# Mutating an antibody Fv against phage tail assembly chaperone G

The starting design is an antibody Fv modelled on a largely helical face of phage tail assembly chaperone G from Enterococcus. Every structure and binding outcome here comes from prediction, not measurement.

Target sequence: MAIKIKFKLNGKNRTFTQQTINARKMRKLFKFYSDMSKVENGETTKSELDVLDDMLILVENFFDDQDVNFDNLLDGLEATELMPTLQDVFEQVAQLGQDEKKI

Starting design: VH: EVQLVESGGGLVQPGGSLRLSCAASGFSSRYKAMHWVRQAPGKGLEWVASIKLFRGGTYYADSVKGRFTISADTSKNTAYLQMNSLRAEDTAVYYCARDSEDYLLNFPNYFAYWGQGTLVTVSS VL: DIQMTQSPSSLSASVGDRVTITCRASQDEYSVYAWYQQKPGKAPKLLIYSASKLQSGVPSRFSGSRSGTDFTLTISSLQPEDFATYYCQQFNILIFQYTFGQGTKVEIK

Predicted complex (target, then binder):
Amino acid sequence: MAIKIKFKLNGKNRTFTQQTINARKMRKLFKFYSDMSKVENGETTKSELDVLDDMLILVENFFDDQDVNFDNLLDGLEATELMPTLQDVFEQVAQLGQDEKKI
Amino acid sequence: EVQLVESGGGLVQPGGSLRLSCAASGFSSRYKAMHWVRQAPGKGLEWVASIKLFRGGTYYADSVKGRFTISADTSKNTAYLQMNSLRAEDTAVYYCARDSEDYLLNFPNYFAYWGQGTLVTVSS
Amino acid sequence: DIQMTQSPSSLSASVGDRVTITCRASQDEYSVYAWYQQKPGKAPKLLIYSASKLQSGVPSRFSGSRSGTDFTLTISSLQPEDFATYYCQQFNILIFQYTFGQGTKVEIK
Repeated sequence: MAIKIKFKLNGKNRTFTQQTINARKMRKLFKFYSDMSKVENGETTKSELDVLDDMLILVENFFDDQDVNFDNLLDGLEATELMPTLQDVFEQVAQLGQDEKKI
Repeated sequence: EVQLVESGGGLVQPGGSLRLSCAASGFSSRYKAMHWVRQAPGKGLEWVASIKLFRGGTYYADSVKGRFTISADTSKNTAYLQMNSLRAEDTAVYYCARDSEDYLLNFPNYFAYWGQGTLVTVSS
Repeated sequence: DIQMTQSPSSLSASVGDRVTITCRASQDEYSVYAWYQQKPGKAPKLLIYSASKLQSGVPSRFSGSRSGTDFTLTISSLQPEDFATYYCQQFNILIFQYTFGQGTKVEIK
């Protein structure tokens, strides 16, 4: 039921854990995926930089730990790992919603 | 040049097991997902399973959940499909596939690359 | 359950004909769309992604369009190499589920 993210902070590899995701946080993920499907289908436009910034803000909002924030994510992840790491967090949150509905 | 080559198909009895392999080459080693899609003889396409290679996240069609396991060995550039408790309706050509190399918008996964397929026949 | 209802299941056409294939999604939330071509004994080939964008190397006689939950593949002037089976496909990015239409076989008249 917990979600995790790993990045470097103050020279050390750290793992941050969020134990629960409330309905408000889950709704923000749903809104993001709804918006992204419309961008992909050409119904709306959004620059790739704006998409990245939205993802960073959303990950920041998922974690109560204030060390998980926009600037620390950008500074603590290698360029090739940034997008996969953010997407992995989104997938973890989405899986929490699926697991609860199964029961 | 990008290539995907499936292997491991064959004849197996109902209730049996089989392990499929998909060897990938020509990718930049940062591929986003590997997929299995099957096609029963004379029938349409059916997605089976996917694996996200960054952290090994796995996804399954409802028809195979609990019976099939997708995995990957990134050191060998190979994905696997372990198929257990096989049924006659699992008889199909199994293709592996991979999405495009587009990093930045990595949400939609389209099957841009396909292997040749390997036949699995489940029959007594 | 998400379904992609494809029509017709088969059609006969002559070289040079305009061919239209339609796919209807049972629901459209969080979803993206593609079209594939498959020739007998061969793997499928991606033609159209993002509902209307042409994959690299695909001839411009192929086009995709969308109106609501109705998705259309059009071949403006059918060529001999276009006789094949065509599949629409939906991907739901939220639940990570792919759904194919049942296919449309395009045959020589």

Numbering is sequential along each chain. CDR-L1 and CDR-L3 cover target Phe30, Tyr33 and Ser37, while CDR-H3 reaches target Met36, Val51 and Met83. CDR-H2 meets target Pro84 and Glu91. The starting design is the first running best.

## Heavy p.Leu104Tyr + light p.Tyr30His

Heavy Leu104 in CDR-H3 rests against target Glu48 and Met83, and light Tyr30 in CDR-L1 covers target Phe30, Tyr33 and Ser34. The pair is predicted to be deleterious and is dropped. Heavy Tyr104 gains a hydrogen bond to the target Ala79 backbone but leaves Glu48. Light His30 and heavy Phe107 both lose target Tyr33, so reduced aromatic packing may contribute.

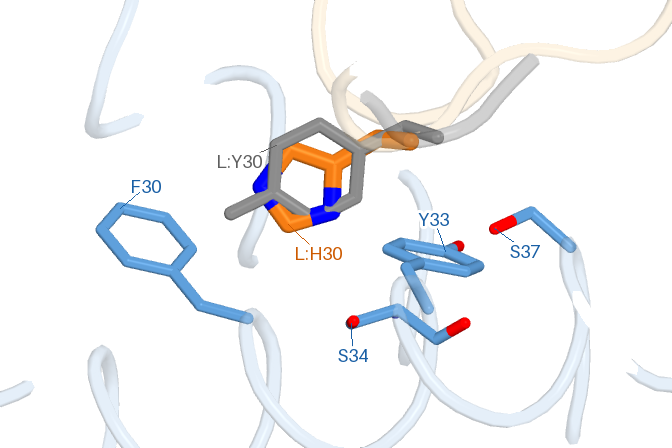
Light p.Tyr30His near target Phe30, Tyr33 and Ser34, with the old side chain gray, the new one orange and target residues blue. Only one of the repeated predictions is pictured each time, with dashes for its possible hydrogen bonds; some don't hold up in repeat predictions, and the text doesn't count them.

## Heavy p.Phe54His + heavy p.Leu105Phe

Heavy Phe54 in CDR-H2 lies on target Pro84, and heavy Leu105 in CDR-H3 on target Val51. Predicted to be beneficial, this variant becomes the running best. Heavy His54 keeps Pro84, while heavy Phe105 adds target Met36 and Glu40, plausibly filling more space. Heavy Arg55 also engages target Glu81 and Thr85. Neither mutation can be credited alone.

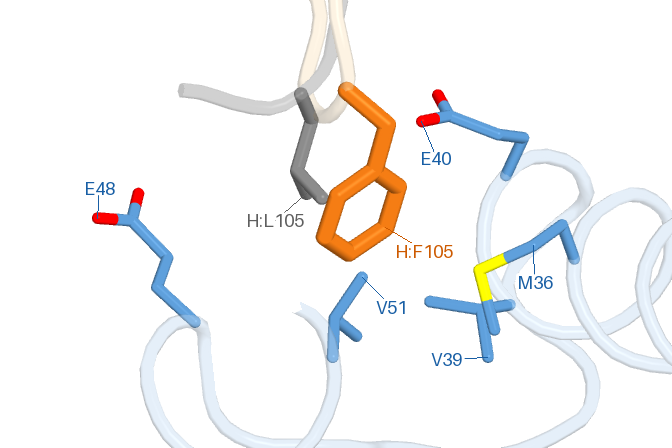
Heavy p.Leu105Phe with target Met36, Glu40 and Val51.

## Light p.Ser31Gly

Light Ser31 in CDR-L1 now only grazes target Ser37 and Asn41. Glycine is predicted to be beneficial and is carried forward. Its backbone hydrogen-bonds to Asn41, and light Glu29 gains a hydrogen bond to target Ser34. Glycine's small size and backbone freedom may help the loop settle against the helix.

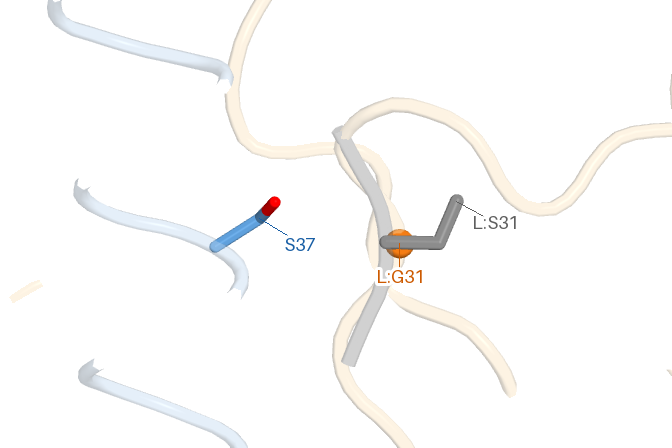
Light p.Ser31Gly beside target Ser37.

## Heavy p.Lys52Glu + light p.Glu29Val

Heavy Lys52 in CDR-H2 forms a salt bridge with target Glu91, and light Glu29 hydrogen-bonds to target Ser34. The prediction is strongly deleterious, so the running best stands. No reliable binding pose emerges. Charge repulsion at Glu91 is a plausible cause, though valine also cannot make the side-chain hydrogen bond to Ser34.

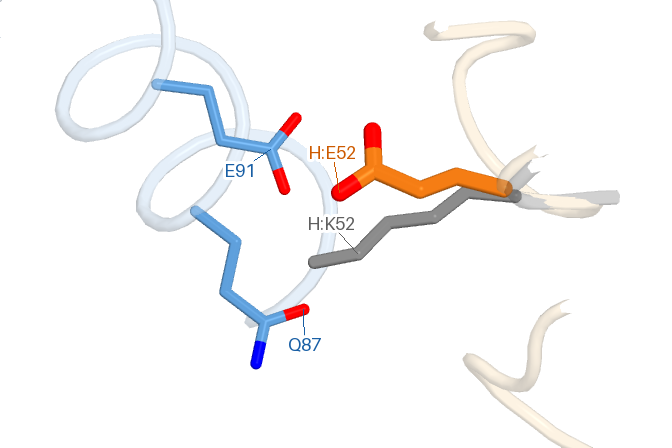
Heavy p.Lys52Glu, overlaid on the earlier design's pose, near target Gln87 and Glu91.

## Heavy p.Asn106His + light p.Ser50Asp

Heavy Asn106 in CDR-H3 brushes target Gln87. Light Ser50 in CDR-L2 hydrogen-bonds to the target Glu40 backbone and touches Asn41. Together the mutations are predicted to be neutral and are not kept. Heavy His106 gains a hydrogen bond to Glu40, while light Asp50 stays in contact but loses its own. These changes may offset each other.

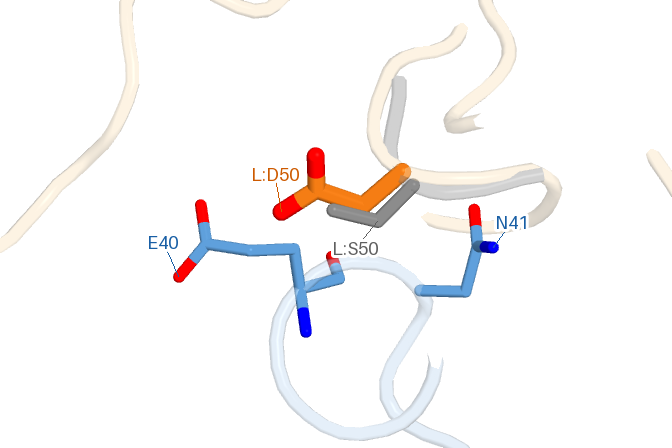
Light p.Ser50Asp with target Glu40 and Asn41.

## Heavy p.Arg55Gly

Heavy Arg55 in CDR-H2 forms a salt bridge with target Glu81, hydrogen-bonds to Thr85 and leans on Pro84. Its replacement is predicted to be neutral, and arginine stays. Glycine makes no lasting target contact, so the contacts do not explain the result. Exposed polar interactions may earn little because water competes for them.

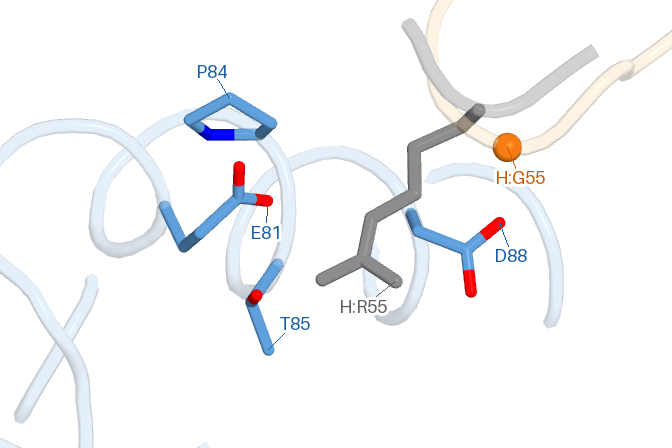
Heavy p.Arg55Gly near target Glu81, Pro84 and Thr85.

## Heavy p.His54Phe + light p.Gly31Ser

Heavy His54 touches target Pro84 and now hydrogen-bonds to Glu81, while the light Gly31 backbone bonds to target Asn41. Restoring both starting residues is predicted to be strongly deleterious, and the variant is discarded. Heavy Phe54 keeps only Pro84. Light Ser31 retains its backbone bond, but light Glu29 and light Tyr33 lose their hydrogen bonds to the target. This fits the earlier preference for glycine, leaving histidine's share uncertain.

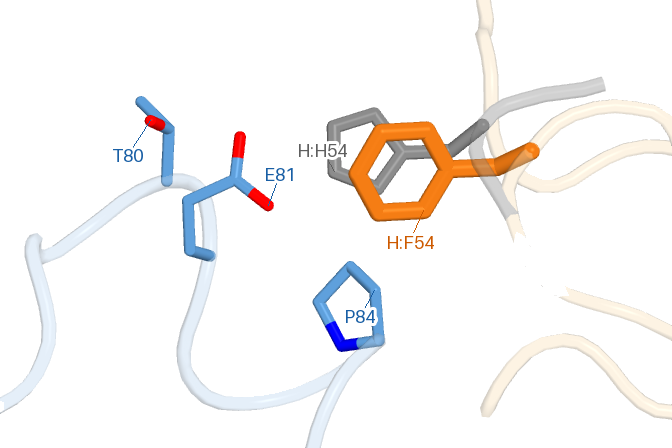
Heavy p.His54Phe with target Thr80, Glu81 and Pro84.

## Heavy p.Asn106Ser + light p.Ala51Val

Heavy Asn106 makes only glancing contact with target Gln87, as does light Ala51 in CDR-L2 with target Asn41. This combination is predicted to be beneficial and takes over as the running best. Heavy Ser106 remains marginal, whereas light Val51 sits against Asn41. The added packing could explain the gain, although neither mutation is tested separately.

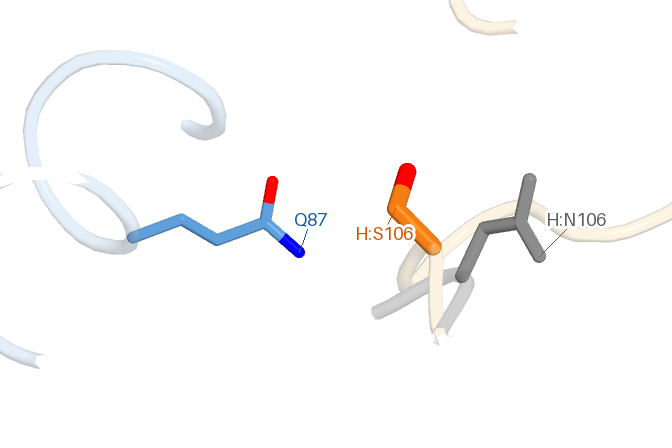
Heavy p.Asn106Ser beside target Gln87.

## Light p.Tyr30Ser + light p.Val32His

In CDR-L1, light Tyr30 spans target Phe30, Tyr33 and Ser34, and light Val32 nestles against target Ser37, Glu40 and Asn41. A strongly deleterious prediction leaves the running best unchanged. Light Ser30 hardly reaches the helix, and light His32, Tyr33 and Ser50 all lose interactions with target Asn41. Lost aromatic coverage and crowding by histidine are both possible causes.

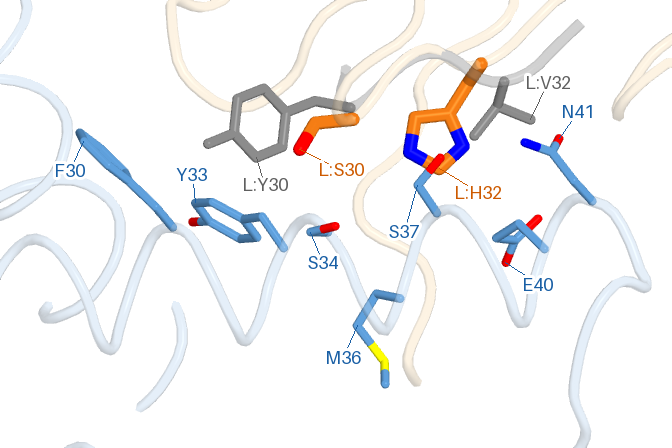
Light p.Tyr30Ser + light p.Val32His with target Phe30, Tyr33, Ser37 and Asn41.

## Light p.Tyr30His + light p.Tyr33Phe

Light Tyr30 lies across the target's Phe30 and Tyr33 patch, and light Tyr33 makes a backbone hydrogen bond to target Asn41. The variant is predicted to be strongly deleterious and is set aside. Light Phe33 preserves that bond, and light His30 hydrogen-bonds to the target Phe30 backbone instead of packing against that residue. A smaller, more polar ring may suit this patch poorly, but the missing hydroxyl at light position 33 could also matter.

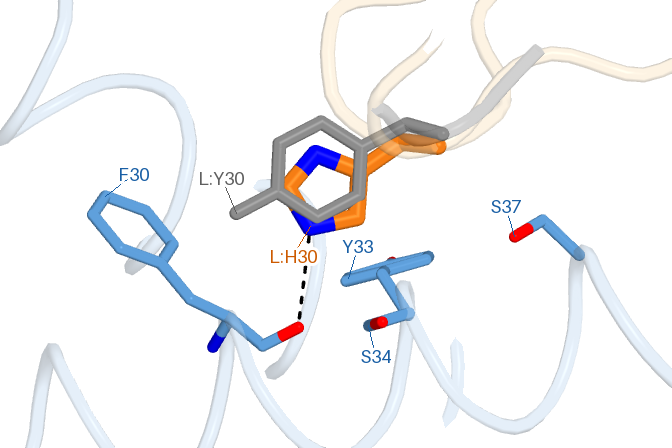
Light p.Tyr30His with target Phe30, Tyr33, Ser34 and Ser37.

## Heavy p.Phe105Thr + light p.Gly31Leu

Heavy Phe105 now sits against target Val51 and Met83, and light Gly31 bonds to target Asn41 through its backbone. These mutations are not kept, as their predicted effect is strongly deleterious. Heavy Thr105 loses both hydrophobic partners. Light Leu31 keeps its bond, but light Tyr33 and Ser50 lose their hold on Asn41. An underfilled hydrophobic site and a crowded CDR-L1 may both contribute.

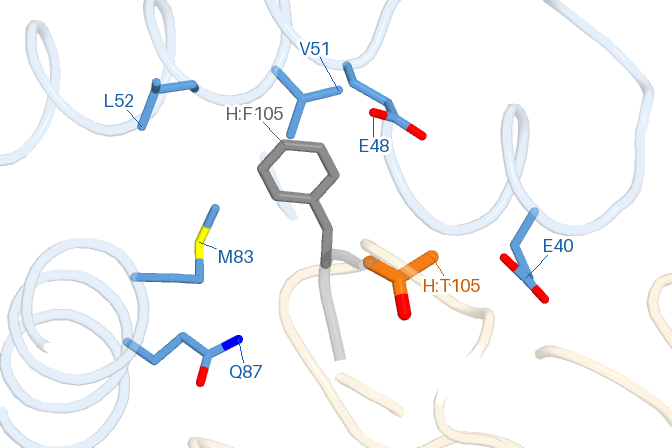
Heavy p.Phe105Thr near target Val51, Met83 and Gln87.

## Heavy p.Asp102Glu

Heavy Asp102 in CDR-H3 has no persistent target contact. The swap is predicted to be neutral, and aspartate is retained. Glutamate makes no steady contact either, as might be expected of a slightly longer side chain with the same charge.

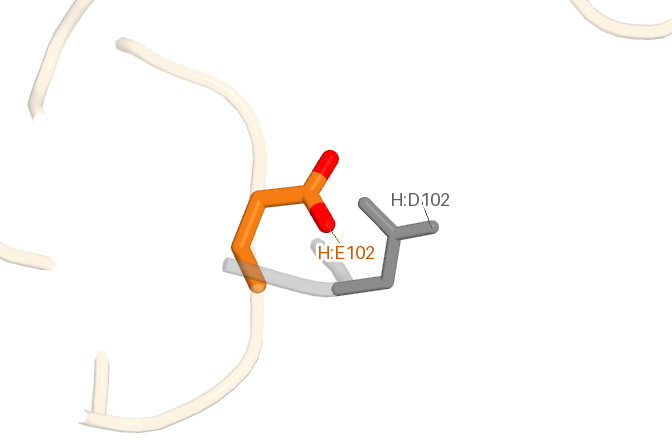
Heavy p.Asp102Glu, with no target residue close enough to draw.

## Heavy p.Lys52Arg + light p.Ile93Phe

Heavy Lys52 pairs with target Glu91, and light Ile93 in CDR-L3 fits against target Tyr33, Met36 and Ser37. The predicted outcome is strongly deleterious, so the running best holds. Heavy Arg52 preserves the salt bridge, but heavy Arg55 trades target Glu81 and Thr85 for Asp88. Light Phe93 exchanges Met36 for Glu40, which heavy Phe107 loses. Either larger side chain may displace its neighbours.

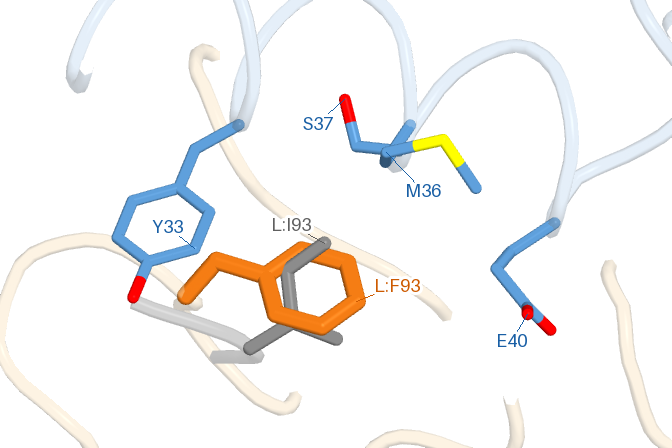
Light p.Ile93Phe with target Tyr33, Met36, Ser37 and Glu40.

## Heavy p.Arg30Ser + heavy p.Phe105Glu

Heavy Arg30 in CDR-H1 skims target Thr80, while heavy Phe105 covers target Val51 and Met83. The pair is predicted to be deleterious and goes no further. Heavy Ser30 has no stable contact, and heavy Glu105 gives up the hydrophobic packing while approaching target Glu48. That loss and the charge repulsion probably contribute.

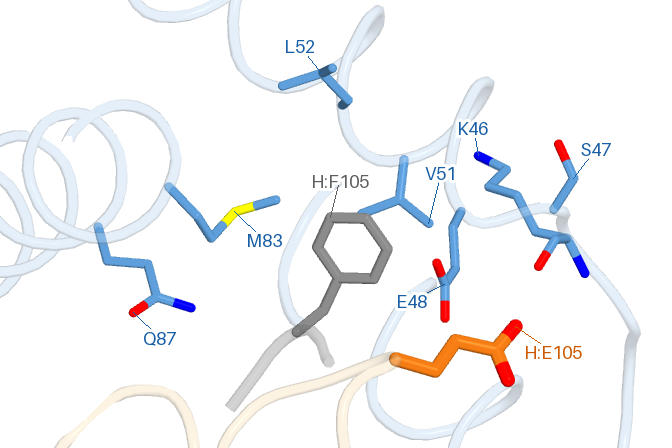
Heavy p.Phe105Glu near target Glu48, Val51 and Met83.

## Heavy p.Tyr59Thr + heavy p.Ser106Pro

Heavy Tyr59 in CDR-H2 hydrogen-bonds to target Glu91, and heavy Ser106 lightly touches target Gln87. With a deleterious prediction, this variant is also dropped. Neither new residue maintains target contact, and heavy Asn109 loses its hydrogen bond to target Glu40. Threonine is probably too short to reach Glu91, and proline may distort CDR-H3.

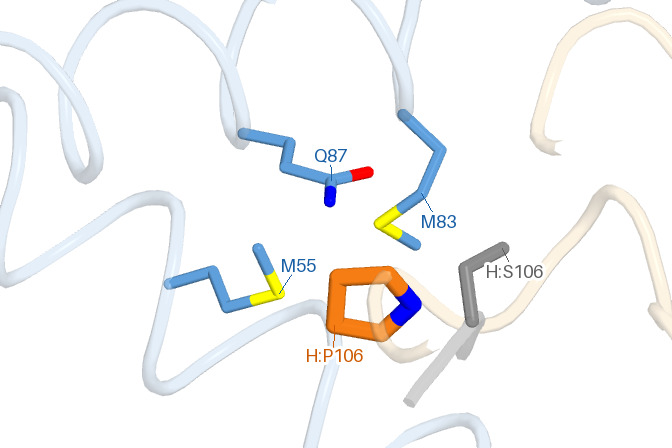
Heavy p.Ser106Pro near target Met55, Met83 and Gln87.

## The final design

The overall best carries heavy p.Phe54His + heavy p.Leu105Phe + heavy p.Asn106Ser + light p.Ser31Gly + light p.Ala51Val. It is predicted to be a large improvement on the start, with a confidently modelled interface.

Final sequence: VH: EVQLVESGGGLVQPGGSLRLSCAASGFSSRYKAMHWVRQAPGKGLEWVASIKLHRGGTYYADSVKGRFTISADTSKNTAYLQMNSLRAEDTAVYYCARDSEDYLFSFPNYFAYWGQGTLVTVSS VL: DIQMTQSPSSLSASVGDRVTITCRASQDEYGVYAWYQQKPGKAPKLLIYSVSKLQSGVPSRFSGSRSGTDFTLTISSLQPEDFATYYCQQFNILIFQYTFGQGTKVEIK

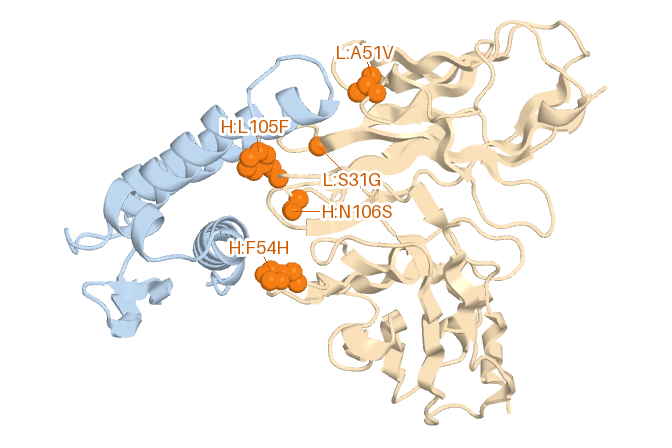
The final complex, with the target pale blue, the binder pale orange and side chains that differ from the start as orange spheres.

## What this target wants

The predictions favor hydrophobic coverage of the target's helices. Light Tyr30 and Leu94 cover target Phe30 and Tyr33, light Ile93 and heavy Phe107 meet target Tyr33 and Met36, and heavy Phe105 covers target Val51 and Met83.

Around target Asn41, they favor a compact fit: glycine at light 31, the only gain traced to a single mutation, and valines at light 32 and 51. Target acids are matched by polar partners, with heavy Lys52 and Tyr59 at Glu91, heavy Asn109 at Glu40 and heavy His54 near Glu81. Heavy Arg55 appears dispensable, and heavy 102 tolerates either acid.

The predictions disfavor acids facing target Glu48 or Glu91, smaller polar residues at light 30 or heavy 105, extra bulk at light 31, 32 or 93, and proline at heavy 106. Most of these cautions come from paired mutations, so the blame on any one position remains an inference.